A nanobody against a helical patch of a TPR-repeat protein

The surface in question lies on the C-terminal helices of a TPR-repeat protein from Methanothrix harundinacea, where aromatic and aliphatic side chains sit among polar and charged ones. The binder is a 117-residue nanobody.

Target sequence: MKRPSEALDCYDVAAGIDPTDGAVWRNRGTILQSLGRLEEAVESYDRALAIDPASADLWYIRGTALDGLMRHEEAIESYDSALAINPGDARSWNRKGDAFYKLGQHRKAVECYDKFIELSSR

Starting nanobody: QVQLQESGGGLVQPGGSLRLSCAASGSISKFPFMGWYRQAPGKQRELVAAILDNGEETYADSVKGRFTISRDNAKNTVYLQMNSLKPEDTAVYYCTALEDGSSPFYWGQGTQVTVSS

The two are predicted to dock like this:
Amino acid sequence: MKRPSEALDCYDVAAGIDPTDGAVWRNRGTILQSLGRLEEAVESYDRALAIDPASADLWYIRGTALDGLMRHEEAIESYDSALAINPGDARSWNRKGDAFYKLGQHRKAVECYDKFIELSSR
Amino acid sequence: QVQLQESGGGLVQPGGSLRLSCAASGSISKFPFMGWYRQAPGKQRELVAAILDNGEETYADSVKGRFTISRDNAKNTVYLQMNSLKPEDTAVYYCTALEDGSSPFYWGQGTQVTVSS
Repeated sequence: MKRPSEALDCYDVAAGIDPTDGAVWRNRGTILQSLGRLEEAVESYDRALAIDPASADLWYIRGTALDGLMRHEEAIESYDSALAINPGDARSWNRKGDAFYKLGQHRKAVECYDKFIELSSR
Repeated sequence: QVQLQESGGGLVQPGGSLRLSCAASGSISKFPFMGWYRQAPGKQRELVAAILDNGEETYADSVKGRFTISRDNAKNTVYLQMNSLKPEDTAVYYCTALEDGSSPFYWGQGTQVTVSS
């Protein structure tokens, strides 16, 4: 596998050639996230979402980057966007619960965890 | 890896009481969420009560005022006191716990509660 910094250079070139390729922006974001450059990762995911806003997976991973930045309210909004597209996404329910828990909104956290458990028990 | 074991189920007449226990093989102080679920024959599993590590309790509407959840961290045990039992409370009751943030949840094997005359 290419080193993450070399992979990032490749995606930077690809984005320069075709900035309308949502997959390039998504992949750039995941590399940035693996490097701990979370603000830049969110920016890349936002560019990918501007191209294809109907991707539940992309809203989910954007939420995880926001959680890593301790921006929990924004993460919840991102998970809600993922759940609007795919309400059966147990991952998003679990992460939303964790974000509410960290915000001290414990009743809402329990509601999310209940949904996560329900979907994971099917 | 924590194991959960339920006990205290049985047959009881309507209006009776039971106390369920959920003993953990390890410390429960690290679980932000512990709860009791139940599954009646032919129905989906549903949340009955949950207790957070800060002591906050949550109840299904159908059991509010009748059931009380509590935790005893020193004994690594969560309890469900069930009063004023009704036939519709008949189910297998499962204890569950979630670790912080990312781990799969843990289930007990269940204990049967039967409420019939």

Every structure and change in binding described here is computed from predicted interfaces, and none is measured. Substitutions are always in the nanobody, which is numbered sequentially rather than by an antibody scheme. Each step modifies the running best, initially the starting design, which has no reliably predicted position on the target.

Step 1 is Asp53Gly, and the variant's predicted affinity is lower than that of the running best. Glycine removes a negative charge from CDR2 and frees its backbone, but neither version docks convincingly, so no contact explains the loss.

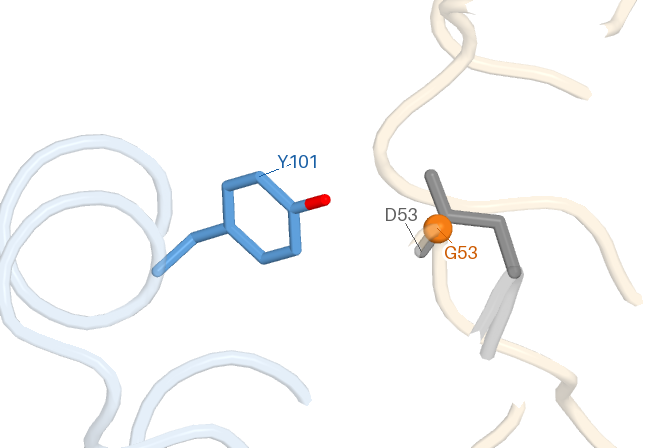
Asp53Gly is shown with target Tyr101, with the old side chain in gray, the new residue in orange and the target in blue. Only one of the repeated predictions is pictured each time, with dashes for its possible hydrogen bonds; only those that persist from model to model count as bonds in the text.

In step 2, with the running best as the baseline, Phe33Trp/Gly101Ile/Phe105Lys lowers predicted affinity. CDR1 gets a larger ring, while CDR3 trades a flexible glycine for a branched residue and an aromatic for a cation. The placement remains uncertain.

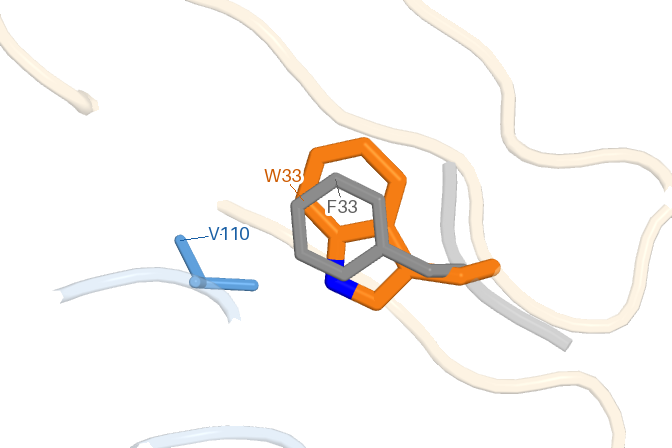
Phe33Trp is shown with target Val110, the old binder laid onto the new pose.

Scoring of Pro32Val/Phe33Leu/Leu52Phe in step 3 places its modelled binding about level with the running best. These exchanges in CDR1 and CDR2 alter shape while staying nonpolar. No clear binding mode emerges, and they are not kept.

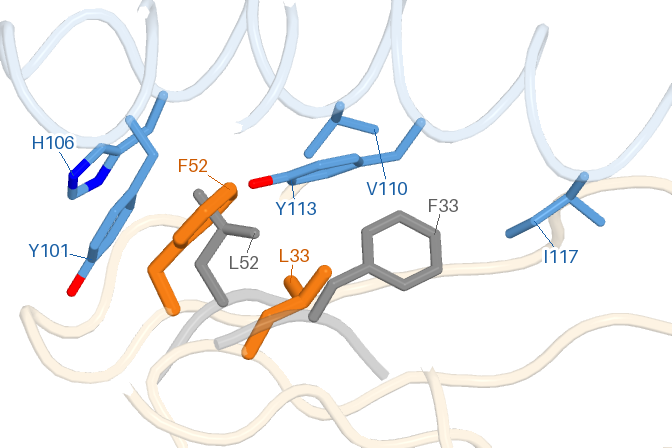
Leu52Phe and Phe33Leu appear with target Tyr101, His106, Val110, Tyr113 and Ile117.

Given Leu98Ile in step 4, predicted binding stays roughly level. Moving the branch point of this CDR3 side chain preserves its size and hydrophobicity. The docking is still unresolved, and leucine stays.

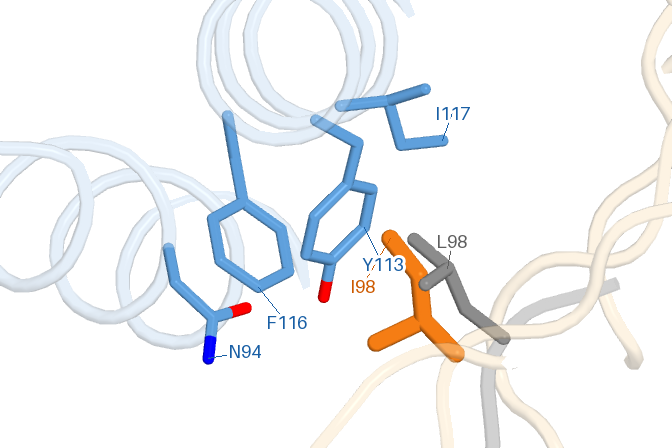
Leu98Ile is shown with target Asn94, Tyr113, Phe116 and Ile117.

Relative to the running best, Phe33Lys in step 5 makes the modelled interaction weaker. A flexible cation replaces a CDR1 ring. Lost hydrophobic surface could be the cause, though there is no trustworthy complex in which to check.

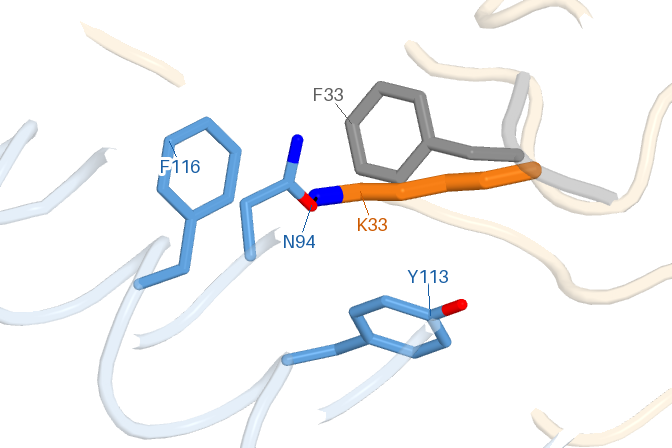
Phe33Lys appears with target Asn94, Tyr113 and Phe116, the old binder laid onto the new pose.

The Thr96Trp substitution of step 6 reduces predicted affinity. It puts a bulky indole at the base of CDR3, where it may be hard to accommodate, and the nanobody still has no settled position.

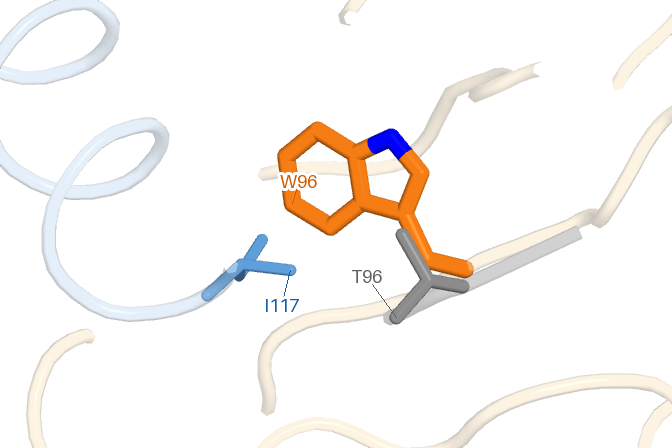
Thr96Trp is shown with target Ile117.

Step 7 is Phe33Ile/Asp53Trp/Leu98Val, whose computed affinity is lower than that of the running best. Side chains shrink in CDR1 and CDR3 as a large ring enters CDR2. Without a dependable interface, their effects cannot be separated.

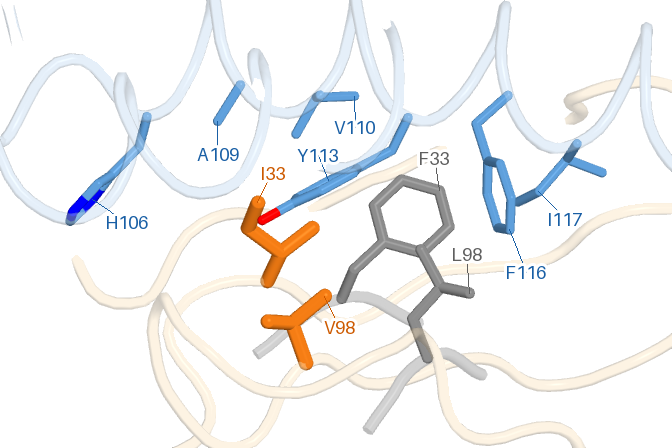
Phe33Ile and Leu98Val appear with target His106, Ala109, Val110, Tyr113, Phe116 and Ile117.

Against the same baseline, Asp53Phe in step 8 lowers expected affinity. Here an aromatic replaces the CDR2 aspartate with nothing else changed, and the added nonpolar surface does not establish a binding mode.

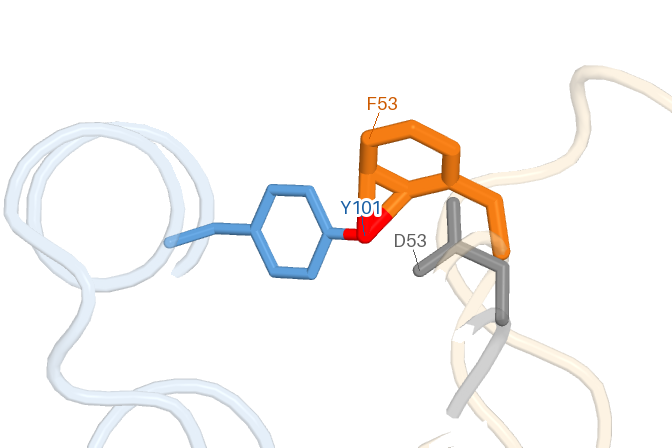
Asp53Phe is shown with target Tyr101.

In step 9, scoring places Glu56Val/Gly101Ile/Phe105Leu below the running best in predicted binding. Aliphatic residues replace a CDR2 acid and a glycine and a ring in CDR3. The docking is too uncertain to say which matters.

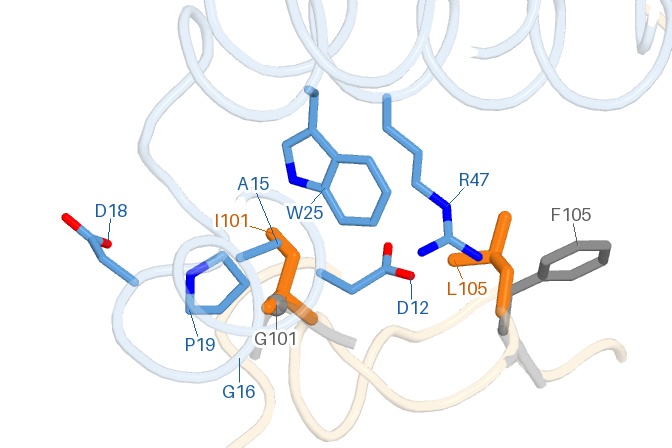
Gly101Ile and Phe105Leu appear with target Asp12, Ala15, Gly16, Asp18, Pro19, Trp25 and Arg47, the old binder laid onto the new pose.

With Asp53Val in step 10, modelled binding drops, again with no reliable contacts to interpret. Glycine, phenylalanine and valine have each done worse than aspartate, suggesting that simply removing this charge does not help the starting design.

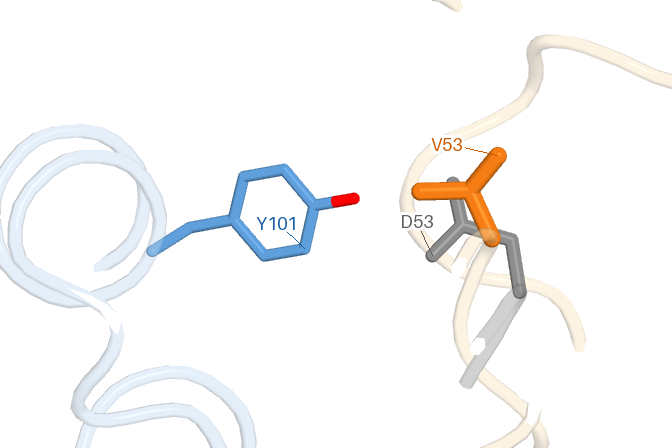
Asp53Val is shown with target Tyr101.

Relative to the running best, Phe33Leu/Thr58Ala/Gly101Ala in step 11 makes the predicted interaction weaker. CDR1 loses a ring, CDR2 loses a hydroxyl and CDR3 gains a methyl group, leaving the complex ill defined.

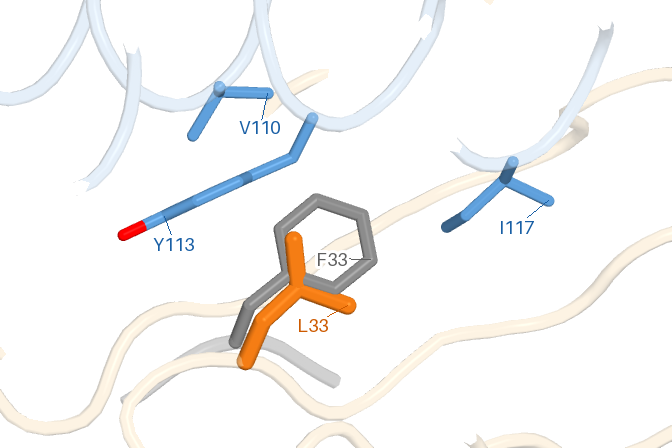
Phe33Leu is shown with target Val110, Tyr113 and Ile117.

The Phe33Lys/Ala50Met/Ser102Trp substitutions of step 12 reduce computed affinity. Phe33Lys was unfavorable alone and may contribute again. Extra bulk in CDR2 and CDR3 brings no convincing placement.

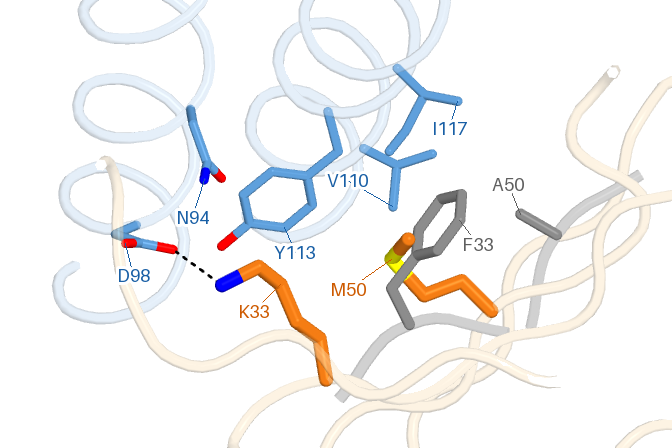
Phe33Lys and Ala50Met appear with target Asn94, Asp98, Val110, Tyr113 and Ile117.

Step 13 is Pro32Leu, and its predicted affinity is lower than that of the running best. Leucine lifts proline's restriction on the CDR1 backbone and adds hydrophobic reach, but the nanobody's position remains in doubt.

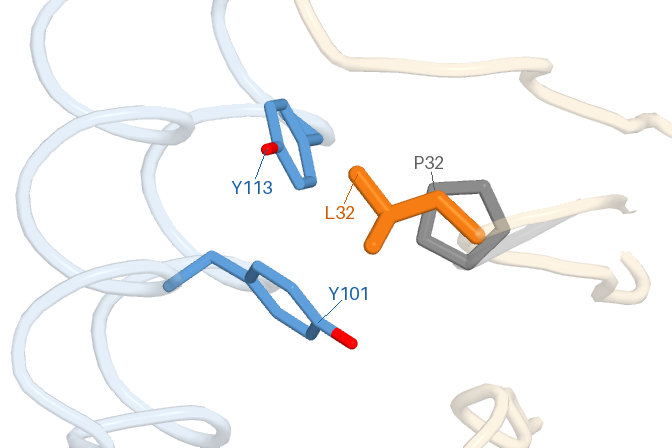
Pro32Leu is shown with target Tyr101 and Tyr113.

With the starting design still the baseline, Phe33Leu/Ala50Leu/Asp53Ile in step 14 lowers modelled affinity. All the new side chains in CDR1 and CDR2 are aliphatic and offer no directional bonds. No credible interface is available to explain the result.

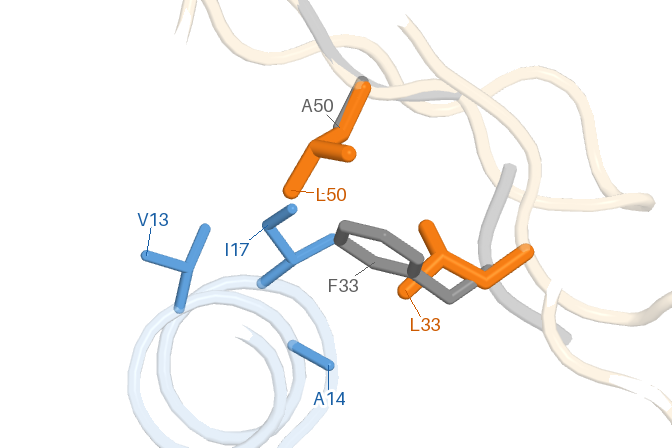
Phe33Leu and Ala50Leu appear with target Val13, Ala14 and Ile17, the old binder laid onto the new pose.

Scoring of Pro32Lys in step 15 places its predicted binding far above the running best. The nanobody now docks in a well-defined way. Its Lys32, in CDR1, forms a salt bridge with target Asp98, hydrogen-bonds to target Asn94 and lies against target Tyr113.

Lysine suits this spot because its methylene chain can rest on an aromatic ring while its ammonium group reaches polar partners. Leucine here did worse, and valine, in combination, made little difference, so the gain probably comes from lysine's charge and reach rather than from losing proline. Pro32Lys is carried forward.

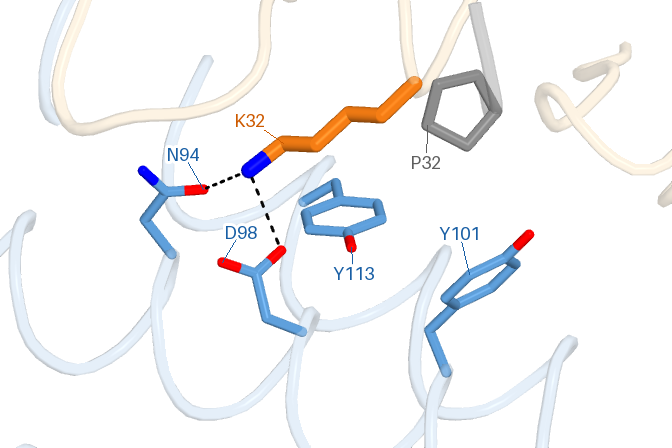
Pro32Lys is shown with target Asn94, Asp98, Tyr101 and Tyr113.

Given Leu52Phe/Asn54His/Phe105Leu in step 16, predicted binding drops sharply. In the running best, CDR2 Leu52 nestles among target Tyr101, His106, Val110 and Tyr113. Nearby, binder Asn54 rests against target Tyr101 and hydrogen-bonds to target His106, while CDR3 Phe105 covers target Ile117 and Ser120.

The variant can no longer be placed reliably. A ring at position 52 may crowd its site, histidine may not reproduce asparagine's bonding geometry, and leucine may cover less of the helix than phenylalanine. None of these effects is isolated, and the set is discarded.

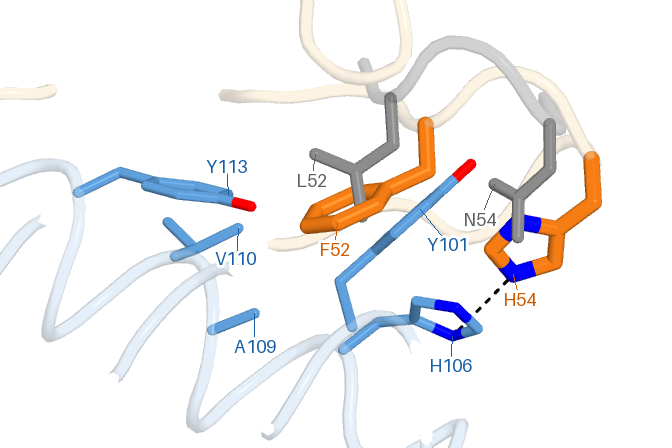
Leu52Phe and Asn54His appear with target Tyr101, His106, Ala109, Val110 and Tyr113.

Relative to the running best, Asp53Trp/Asn54Ser/Thr96Tyr in step 17 makes the modelled interaction much weaker. Binder Asp53 hydrogen-bonds to target Tyr101, whereas tryptophan only grazes it. Serine at position 54 stays against that tyrosine and gains a backbone hydrogen bond to it, but lacks asparagine's bond to target His106.

At the base of CDR3, Tyr96 presses against target Ile117, which threonine scarcely reached, while framework Tyr37 loses its packing against target Asp114. The lost contacts plausibly outweigh the new ones, though no single substitution can be blamed. The running best is unchanged.

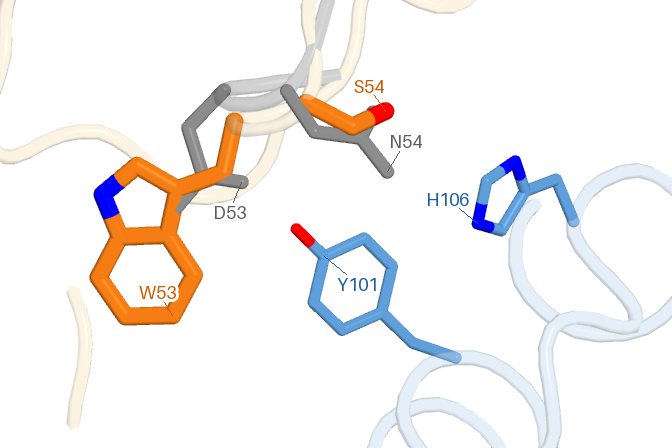
Asn54Ser and Asp53Trp appear with target Tyr101 and His106.

In step 18, with the running best as the baseline, Asp53Gly/Glu56Ala/Thr58Asp raises predicted affinity. All three lie in CDR2. Binder Thr58 rests on target Val110, and aspartate keeps that contact while adding packing and a salt bridge with target Arg107. Alanine at position 56 sits against target His106, as glutamate did. Glycine at 53 gives up the hydrogen bond to target Tyr101 and only brushes it, but binder Asn54 gains a backbone hydrogen bond to that tyrosine.

The new charge pair is an attractive explanation, and glycine may also let the loop settle, but the credit belongs to the set. Asp53Gly alone was unfavorable in the starting design, so it either behaves differently here or is offset by its companions. All three are carried forward.

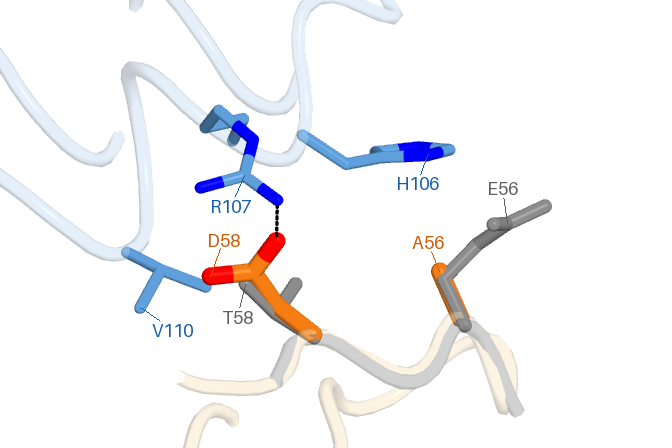
Thr58Asp and Glu56Ala appear with target His106, Arg107 and Val110.

The Phe33Glu/Ala56Glu/Leu98Phe substitutions of step 19 greatly reduce predicted affinity. Beforehand, CDR1 Phe33 lies on target Tyr113 and Ile117, CDR3 Leu98 on target Tyr113 and Phe116, and CDR2 Ala56 against target His106. Afterwards there is no dependable docking.

Burying a carboxylate against nonpolar side chains is usually costly, and phenylalanine may not fit where leucine did. Glutamate at 56 was compatible with a well-defined complex in step 15, which makes the other two likelier causes. The set is not kept.

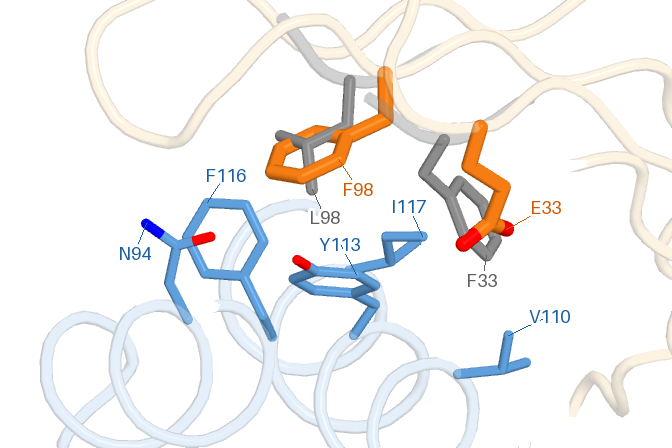
Leu98Phe and Phe33Glu appear with target Asn94, Val110, Tyr113, Phe116 and Ile117.

The best design overall carries Pro32Lys/Asp53Gly/Glu56Ala/Thr58Asp. It has a confidently modelled interface and is predicted to bind far better than the start.

Final sequence: QVQLQESGGGLVQPGGSLRLSCAASGSISKFKFMGWYRQAPGKQRELVAAILGNGAEDYADSVKGRFTISRDNAKNTVYLQMNSLKPEDTAVYYCTALEDGSSPFYWGQGTQVTVSS

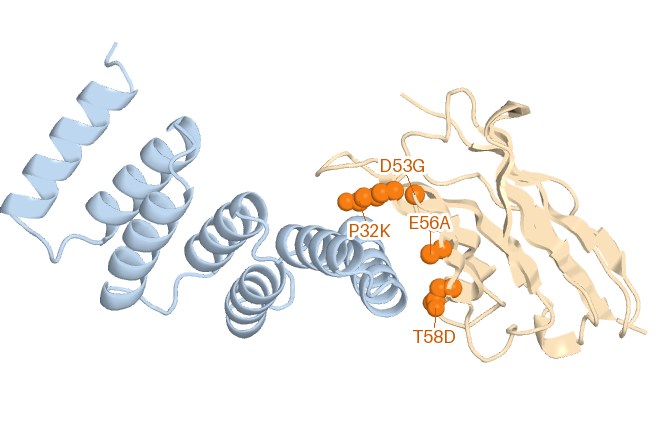
The whole final complex is shown with the target in pale blue, the binder in pale orange and the side chains that differ from the start as orange spheres.

Against this target, the predictions favor a hydrophobic center flanked by complementary charges. The clearest preference is for lysine at binder position 32, reaching target Asp98 and Asn94. Across the patch, aspartate at binder position 58 pairs with target Arg107, although its benefit is seen only together with small residues at 53 and 56. Framework Lys64 also lies near that arginine, a possible repulsion that remains untested.

Between those charges, the favored design keeps aromatics at 33 and 105, leucines at 52 and 98 and alanine at 50, which together cover target Tyr101, Val110, Tyr113, Phe116 and Ile117. Binder Asn54 hydrogen-bonds to target Tyr101 and His106, and binder Gly101 makes a backbone hydrogen bond to target Asn94. The framework contributes too: its Tyr37 hydrogen-bonds to target Asp114, its Leu47 lies against the same residue, and its Trp107 rests on target Ile117 while bonding to target Ser121.

The predictions argue against a charge at binder position 33, a large ring at 96, and adding hydrophobic residues in the absence of a polar anchor. More tentatively, since these changes came only in combinations, they also disfavor enlarging the binder's Leu52 or Leu98, or replacing its Asn54, Gly101 or Phe105.